Mutations in a nanobody designed against DNA polymerase III subunit beta

The target was DNA polymerase III subunit beta from an Alphaproteobacteria bacterium, possibly a single domain of it.

Target sequence: MDRDQVIRILRENAEELHAMGLAKLYLFGSIARGDAKPADVDLAFEIGGNPDFSLLTQAGAMLRIEELLGKPVDLVERDYLHPRIKNRIEAEMVEVF

Starting nanobody, numbered sequentially along the chain: DVQLVESGGGLVHPGGSLRLSCAASGRTDRIRGMGWFRQAPGKDREFVAAISRISGRTYYADSVQGRFTISRDNDKNSVYLQMNSLKPEDTAVYYCAAGFSFRYGDDEEVYDYWGRGTQVTVSS

All structures and binding effects described here were computed, and none was measured.

Step 1. R53L/D106R was expected to be a much weaker binder than the starting design, which remained the baseline. In CDR2, Arg53 had packed against the target's Leu55, while Asp106 in CDR3 had no steady partner. The variant could not be placed reliably, and neither mutation could be singled out.

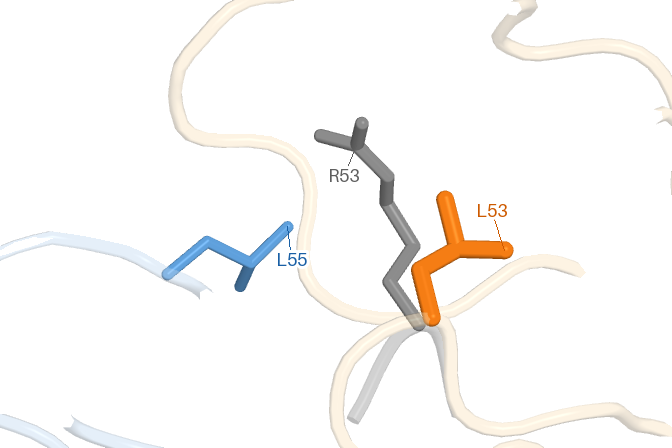
R53L beside the target's Leu55, with the old side chain in gray, the new one in orange and target residues in blue. Here and below, any dashes link polar atoms that lie close in one sampled model; the description keeps to bonds found in a majority of the models.

Step 2. I54L/F100H gave what was expected to be a stronger binder and became the baseline. Leu54 in CDR2 kept isoleucine's contacts with the target's helical Gln58, Ala59 and Met62 and also reached Leu55, perhaps because leucine branches farther from the backbone. His100 in CDR3 packed on the target's Tyr80, as phenylalanine had. The credit could not be divided between them.

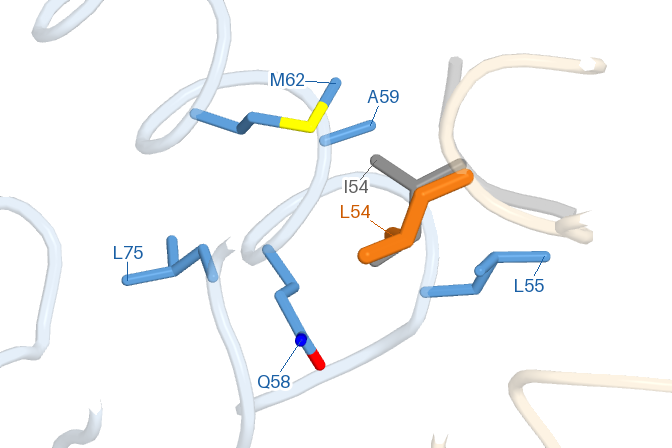
I54L among the target's Leu55, Gln58, Ala59 and Met62.

Step 3. A much weaker binder was expected from L54R/Y104L, and no dependable pose emerged. Arginine brought charge to the largely nonpolar patch under Leu54, while leucine replaced the CDR3 ring that had rested on the target's Ile85 and Arg88. Either could have disrupted the fit.

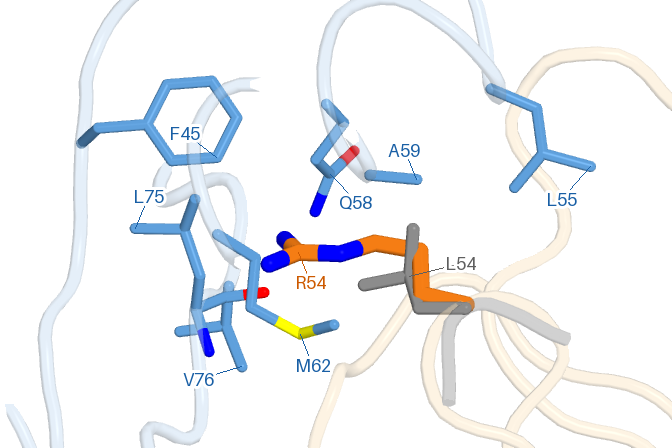
L54R, laid onto the baseline's pose, with the target's Leu55, Gln58, Ala59 and Met62.

Step 4. R103Y was expected to make a weaker binder. This CDR3 position gave up its salt bridge to the target's Asp42 and instead packed on Val76, Leu81, Ile85 and Ile89, with a hydrogen bond to the His82 backbone. The binder's Tyr104 also lost its contact with Ile85. The new packing apparently did not make up for these losses.

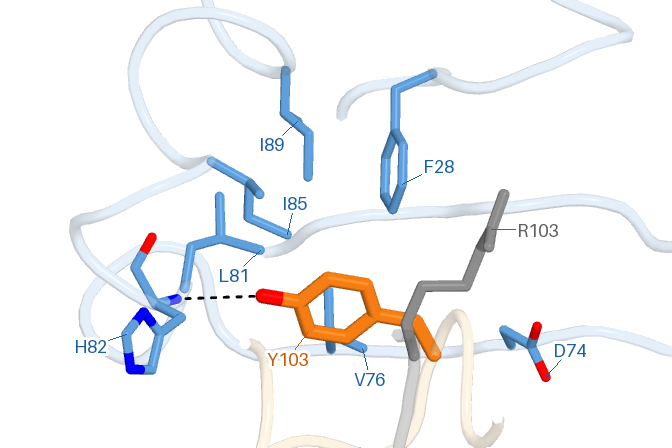
R103Y with the target's Val76, Leu81, His82, Ile85 and Ile89.

Step 5. With R53W, the design was expected to be a much weaker binder. Tryptophan might seem a natural partner for the target's Leu55, but no credible complex was obtained. A rigid ring may have been a poor substitute for arginine's flexible, charged side chain.

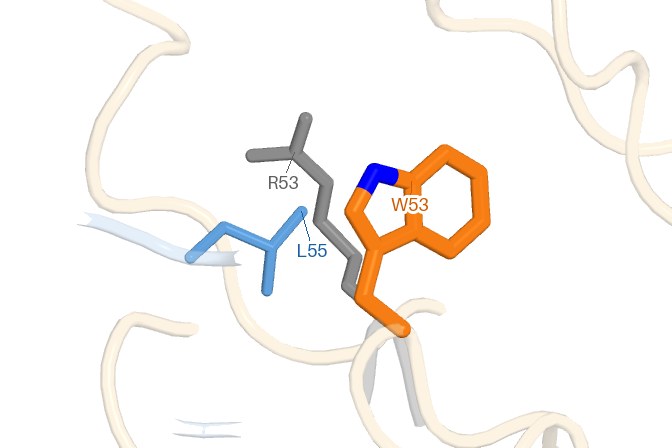
R53W next to the target's Leu55.

Step 6. S55Y/D107E was expected to be a much weaker binder and had no well-defined pose. Ser55 in CDR2 had only grazed the target's Met62, and Asp107 in CDR3 had formed a salt bridge with the target's Arg84. Glutamate preserved the charge, making the bulky tyrosine the likelier, though unproven, cause.

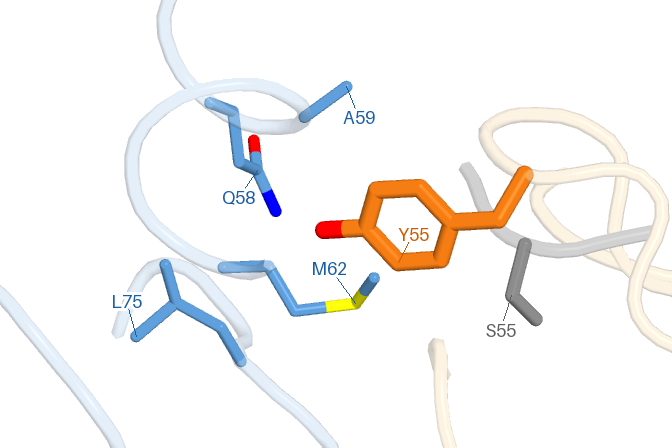
S55Y near the target's Gln58, Ala59 and Met62.

Step 7. For L54T/H100Q, the expectation was a much weaker binder. The shorter, more polar Thr54 still touched the target's Leu55 and Gln58 but no longer reached Ala59 or Met62. Gln100 stayed against the target's Tyr80, though without a ring. Reduced nonpolar coverage of the helix was a plausible reason, but the glutamine may have contributed.

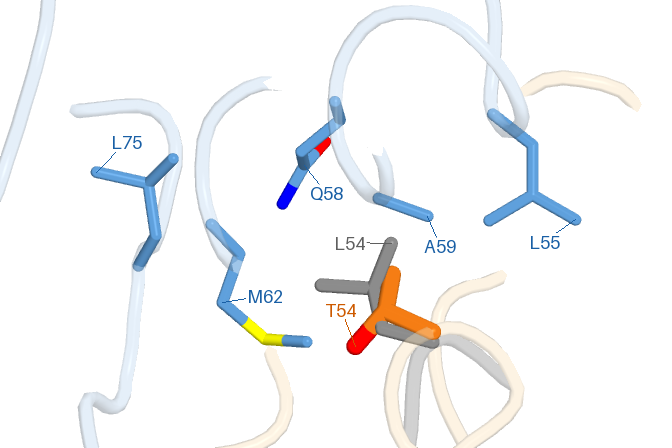
L54T facing the target's Leu55, Gln58, Ala59 and Met62.

Step 8. R32Y/H100W yielded a design expected to be a much weaker binder. Arg32 in CDR1 had packed on the target's Leu55 and Gln58 and hydrogen-bonded to the latter, while His100 had lain against the target's Tyr80. Large rings might have crowded either site, but without a trustworthy pose this remained conjecture.

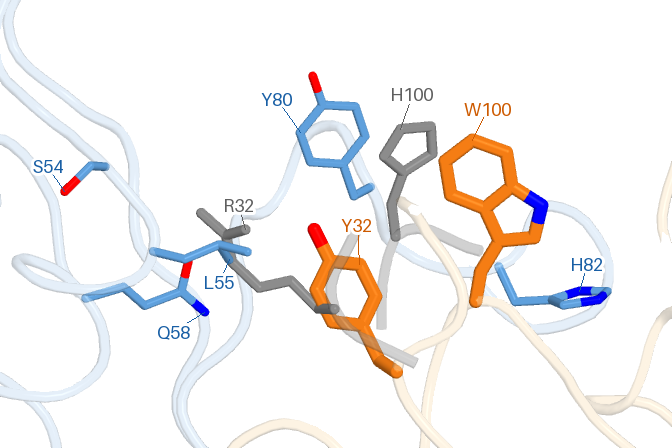
R32Y and H100W with the target's Leu55, Gln58 and Tyr80.

Step 9. L54M/R57P was expected to be a much weaker binder, and its position on the target was unresolved. Methionine kept position 54 nonpolar. Proline, however, removed the charge with which Arg57 in CDR2 had paired with the target's Asp40 and Asp74, and it may also have constrained the backbone.

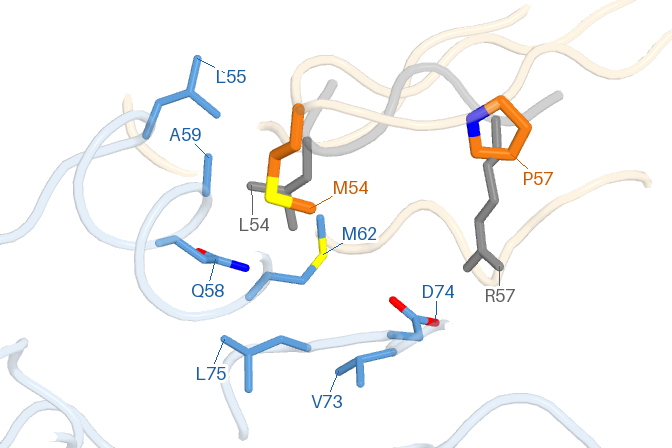
L54M and R57P with the target's Leu55, Met62, Val73 and Asp74.

Step 10. D107E alone was expected to produce a stronger binder and was carried into the baseline. The salt bridge moved from the target's Arg84 to Arg88, a turn along the helix. The binder also gained packing of Ser55 on Met62, Arg103 on Phe28 and Tyr104 on Ile89, suggesting that the longer acid let the loops settle better. This strengthened the case against S55Y in step 6.

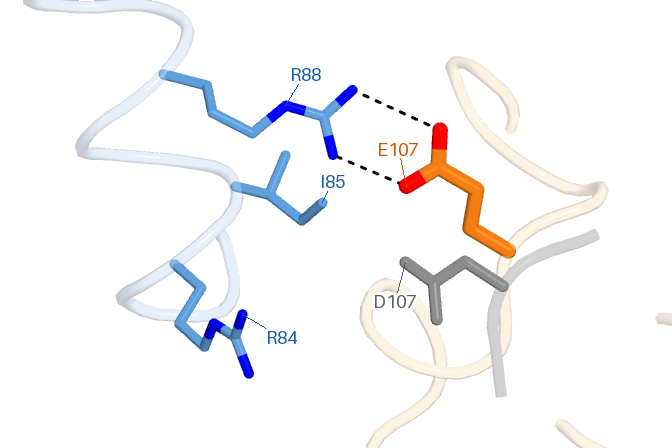
D107E beside the target's Arg84, Ile85 and Arg88.

Step 11. A weaker binder was expected from S55N/S101A. Asn55 kept the contact with the target's Met62, and Ala101 in CDR3 packed on the target's Val76 and Leu81, which serine had only brushed. However, the binder's Tyr104 lost its packing on Arg88 and Ile89, which may have outweighed the local gain.

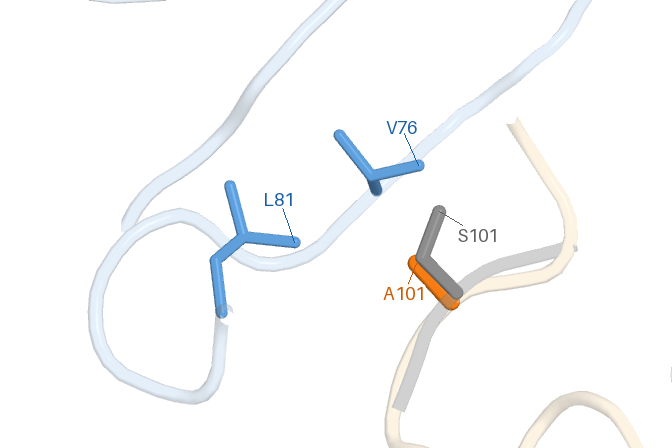
S101A with the target's Val76 and Leu81.

Step 12. R53L/R103K was expected to bind about as strongly as the baseline, which was retained. Leu53 made only marginal contact with the target's Leu55. Lys103 kept the salt bridge to the target's Asp42 and the packing on Phe28, although it no longer lay against Asp74.

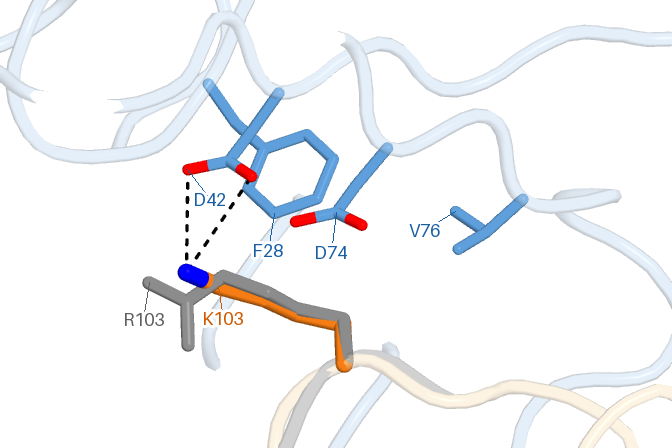
R103K with the target's Phe28, Asp42 and Asp74.

Step 13. D112A left the expected binding essentially unchanged and was not adopted. Asp112 in CDR3 had only skimmed the target's Tyr80 and His82, and alanine made no lasting contact. The acid seemed to contribute little at this edge of the interface.

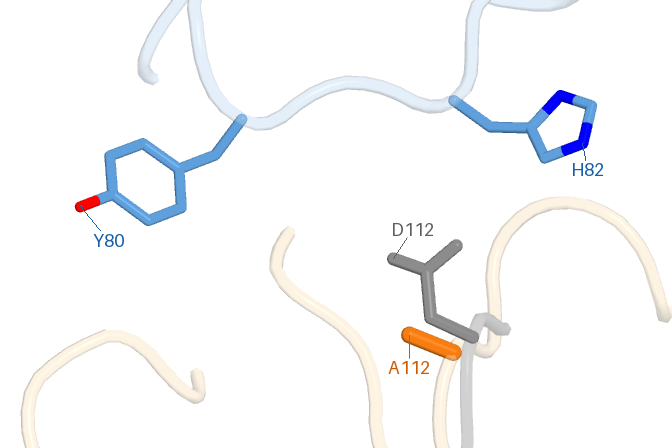
D112A near the target's Tyr80 and His82.

Step 14. R53L by itself was expected to be a much weaker binder. Leucine scarcely reached the target's Leu55, and the binder lost the packing of Arg30 on Glu77 and Tyr104 on Ile89, along with the salt bridge from Glu109 to Arg84. Arg53 may therefore have steadied the whole pose, although the contacts did not explain why its replacement was tolerated alongside R103K.

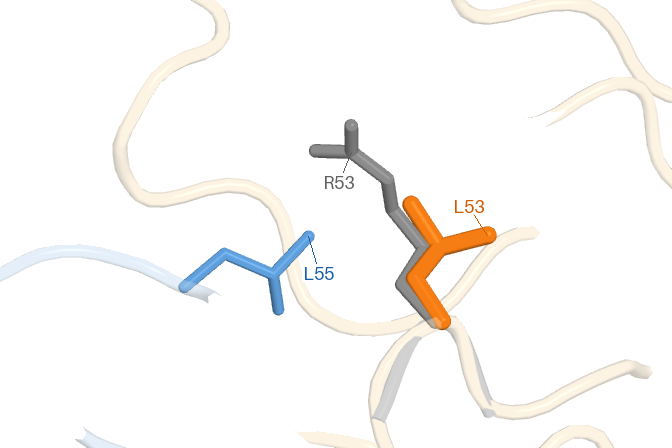
R53L opposite the target's Leu55.

Step 15. L54M/E109Q was expected to be neither a stronger nor a weaker binder, and the baseline stood. Met54 covered the same target residues as leucine. Gln109 in CDR3 lost the salt bridge to the target's Arg84 but packed on Arg84 and Ile85 and made a backbone hydrogen bond with His82, perhaps in compensation. Methionine's apparent tolerance pointed to R57P as the problem in step 9.

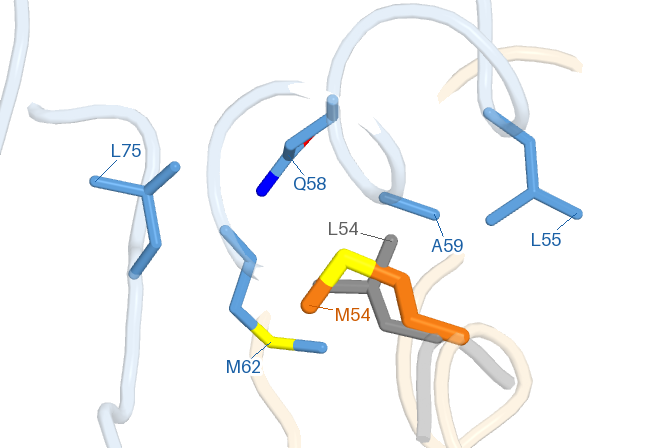
L54M against the target's Leu55, Gln58, Ala59 and Met62.

Step 16. With R32L/E109S, a much weaker binder was expected, and no convincing pose was found. Leucine could not supply Arg32's hydrogen bond to the target's Gln58, and serine lacked both the charge and the length with which Glu109 had engaged the target's Arg84. Their separate effects were unknown.

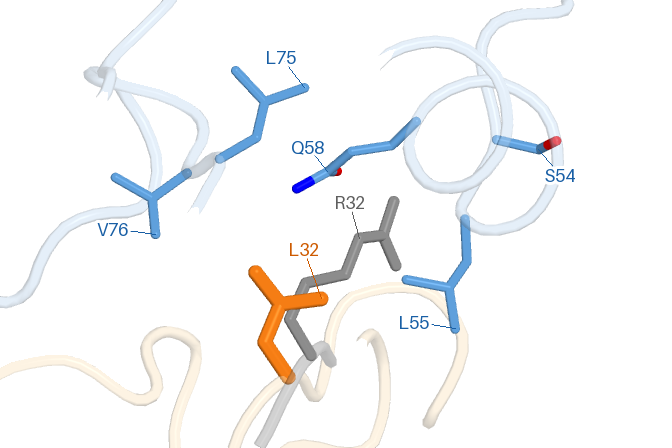
R32L near the target's Ser54, Leu55 and Gln58.

Step 17. R103K alone was expected to be a binder of similar strength and was not carried forward. Lysine again held the target's Phe28 and Asp42 while releasing Asp74. Compared with tyrosine in step 4, this suggested that a positive charge on a long side chain mattered more than arginine's particular shape.

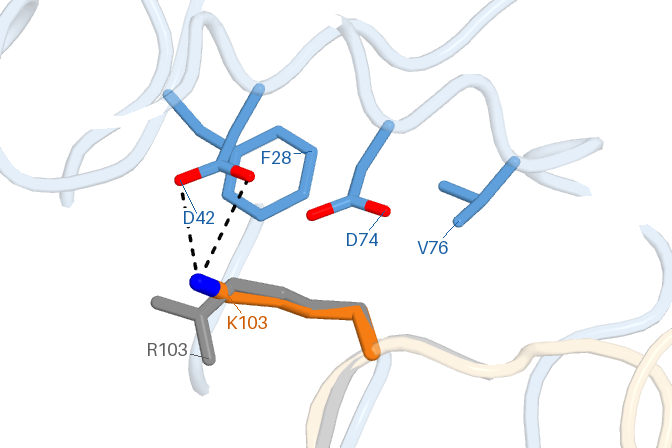
R103K among the target's Phe28, Asp42, Asp74 and Val76.

Step 18. E107P was expected to give a much weaker binder. Proline had no steady contact with the target, and although the binder's Glu109 picked up the salt bridge to Arg88, its Arg103 lost the one to Asp42. Besides removing a charge, proline may have reshaped CDR3.

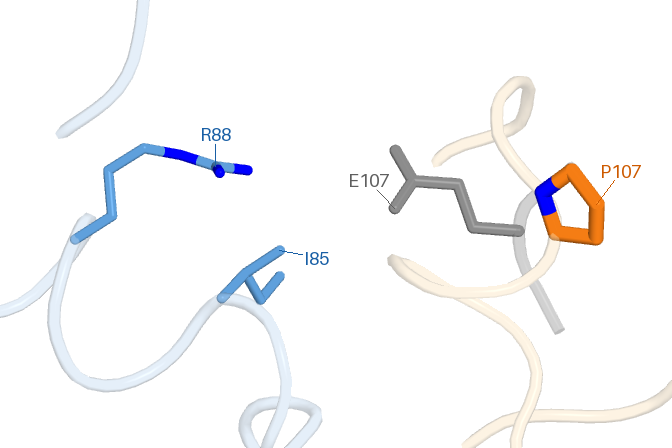
E107P with the target's Ile85 and Arg88.

Step 19. F102G/D112A was expected to be a much weaker binder. Phe102 in CDR3 had hardly touched the target's Asp74, and Gly102 and Ala112 made only glancing contacts. Yet the binder's Arg57 lost its salt bridge to Asp40, and its Arg103 left Phe28 while gaining a backbone hydrogen bond with Asp74. Since D112A alone had been neutral, glycine was the probable cause, perhaps through loosening the loop.

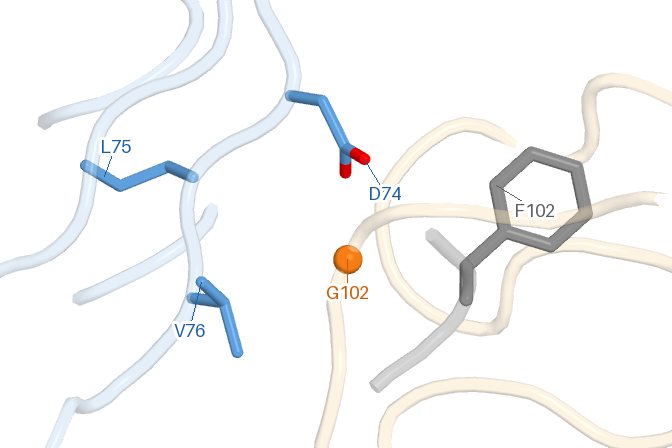
F102G beside the target's Asp74, Leu75 and Val76.

The best design was the baseline from step 10, carrying I54L/F100H/D107E. It was expected to be a much stronger binder than the starting nanobody, and its interface was predicted with moderate confidence.

Final sequence: DVQLVESGGGLVHPGGSLRLSCAASGRTDRIRGMGWFRQAPGKDREFVAAISRLSGRTYYADSVQGRFTISRDNDKNSVYLQMNSLKPEDTAVYYCAAGHSFRYGDEEEVYDYWGRGTQVTVSS

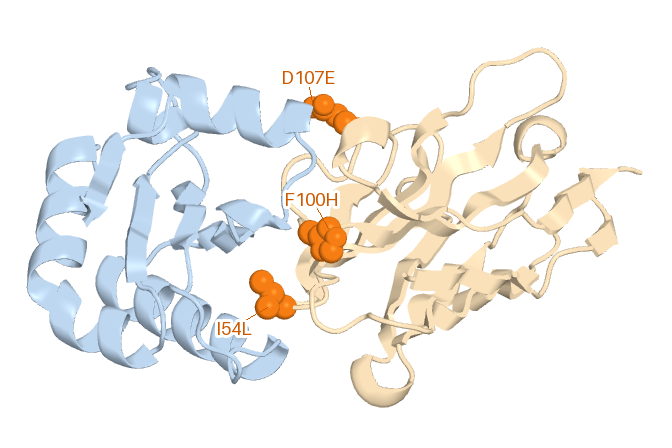
The final complex, with the target in pale blue, the binder in pale orange and side chains that differ from the start as orange spheres.

For this target, the predictions favored nonpolar packing combined with complementary charges. The target's helix from Leu55 to Met62 suited leucine or methionine at binder position 54, flanked by Arg32, Arg53 and a small residue at 55. Its acidic residues were met by the binder's basic ones: Asp40 and Asp74 by Arg57, Asp42 by arginine or lysine at 103, and Glu77 by Arg30, which was never varied. The binder's His100 lay against Tyr80. Along the target's helix from Arg84 to Ile89, the favored arrangement placed the binder's Tyr104 and Val110 on the nonpolar surface, glutamate at 107 against Arg88, and glutamate or possibly glutamine at 109 against Arg84.

The predictions disfavored tryptophan and usually leucine at binder position 53, tyrosine at 103 and proline at 107. Less direct evidence, from paired mutations, argued against replacing Arg32 or Tyr104, and against threonine or arginine at 54, bulk at 55, proline at 57 and glycine at 102. New local contacts did not help when established ones were lost elsewhere.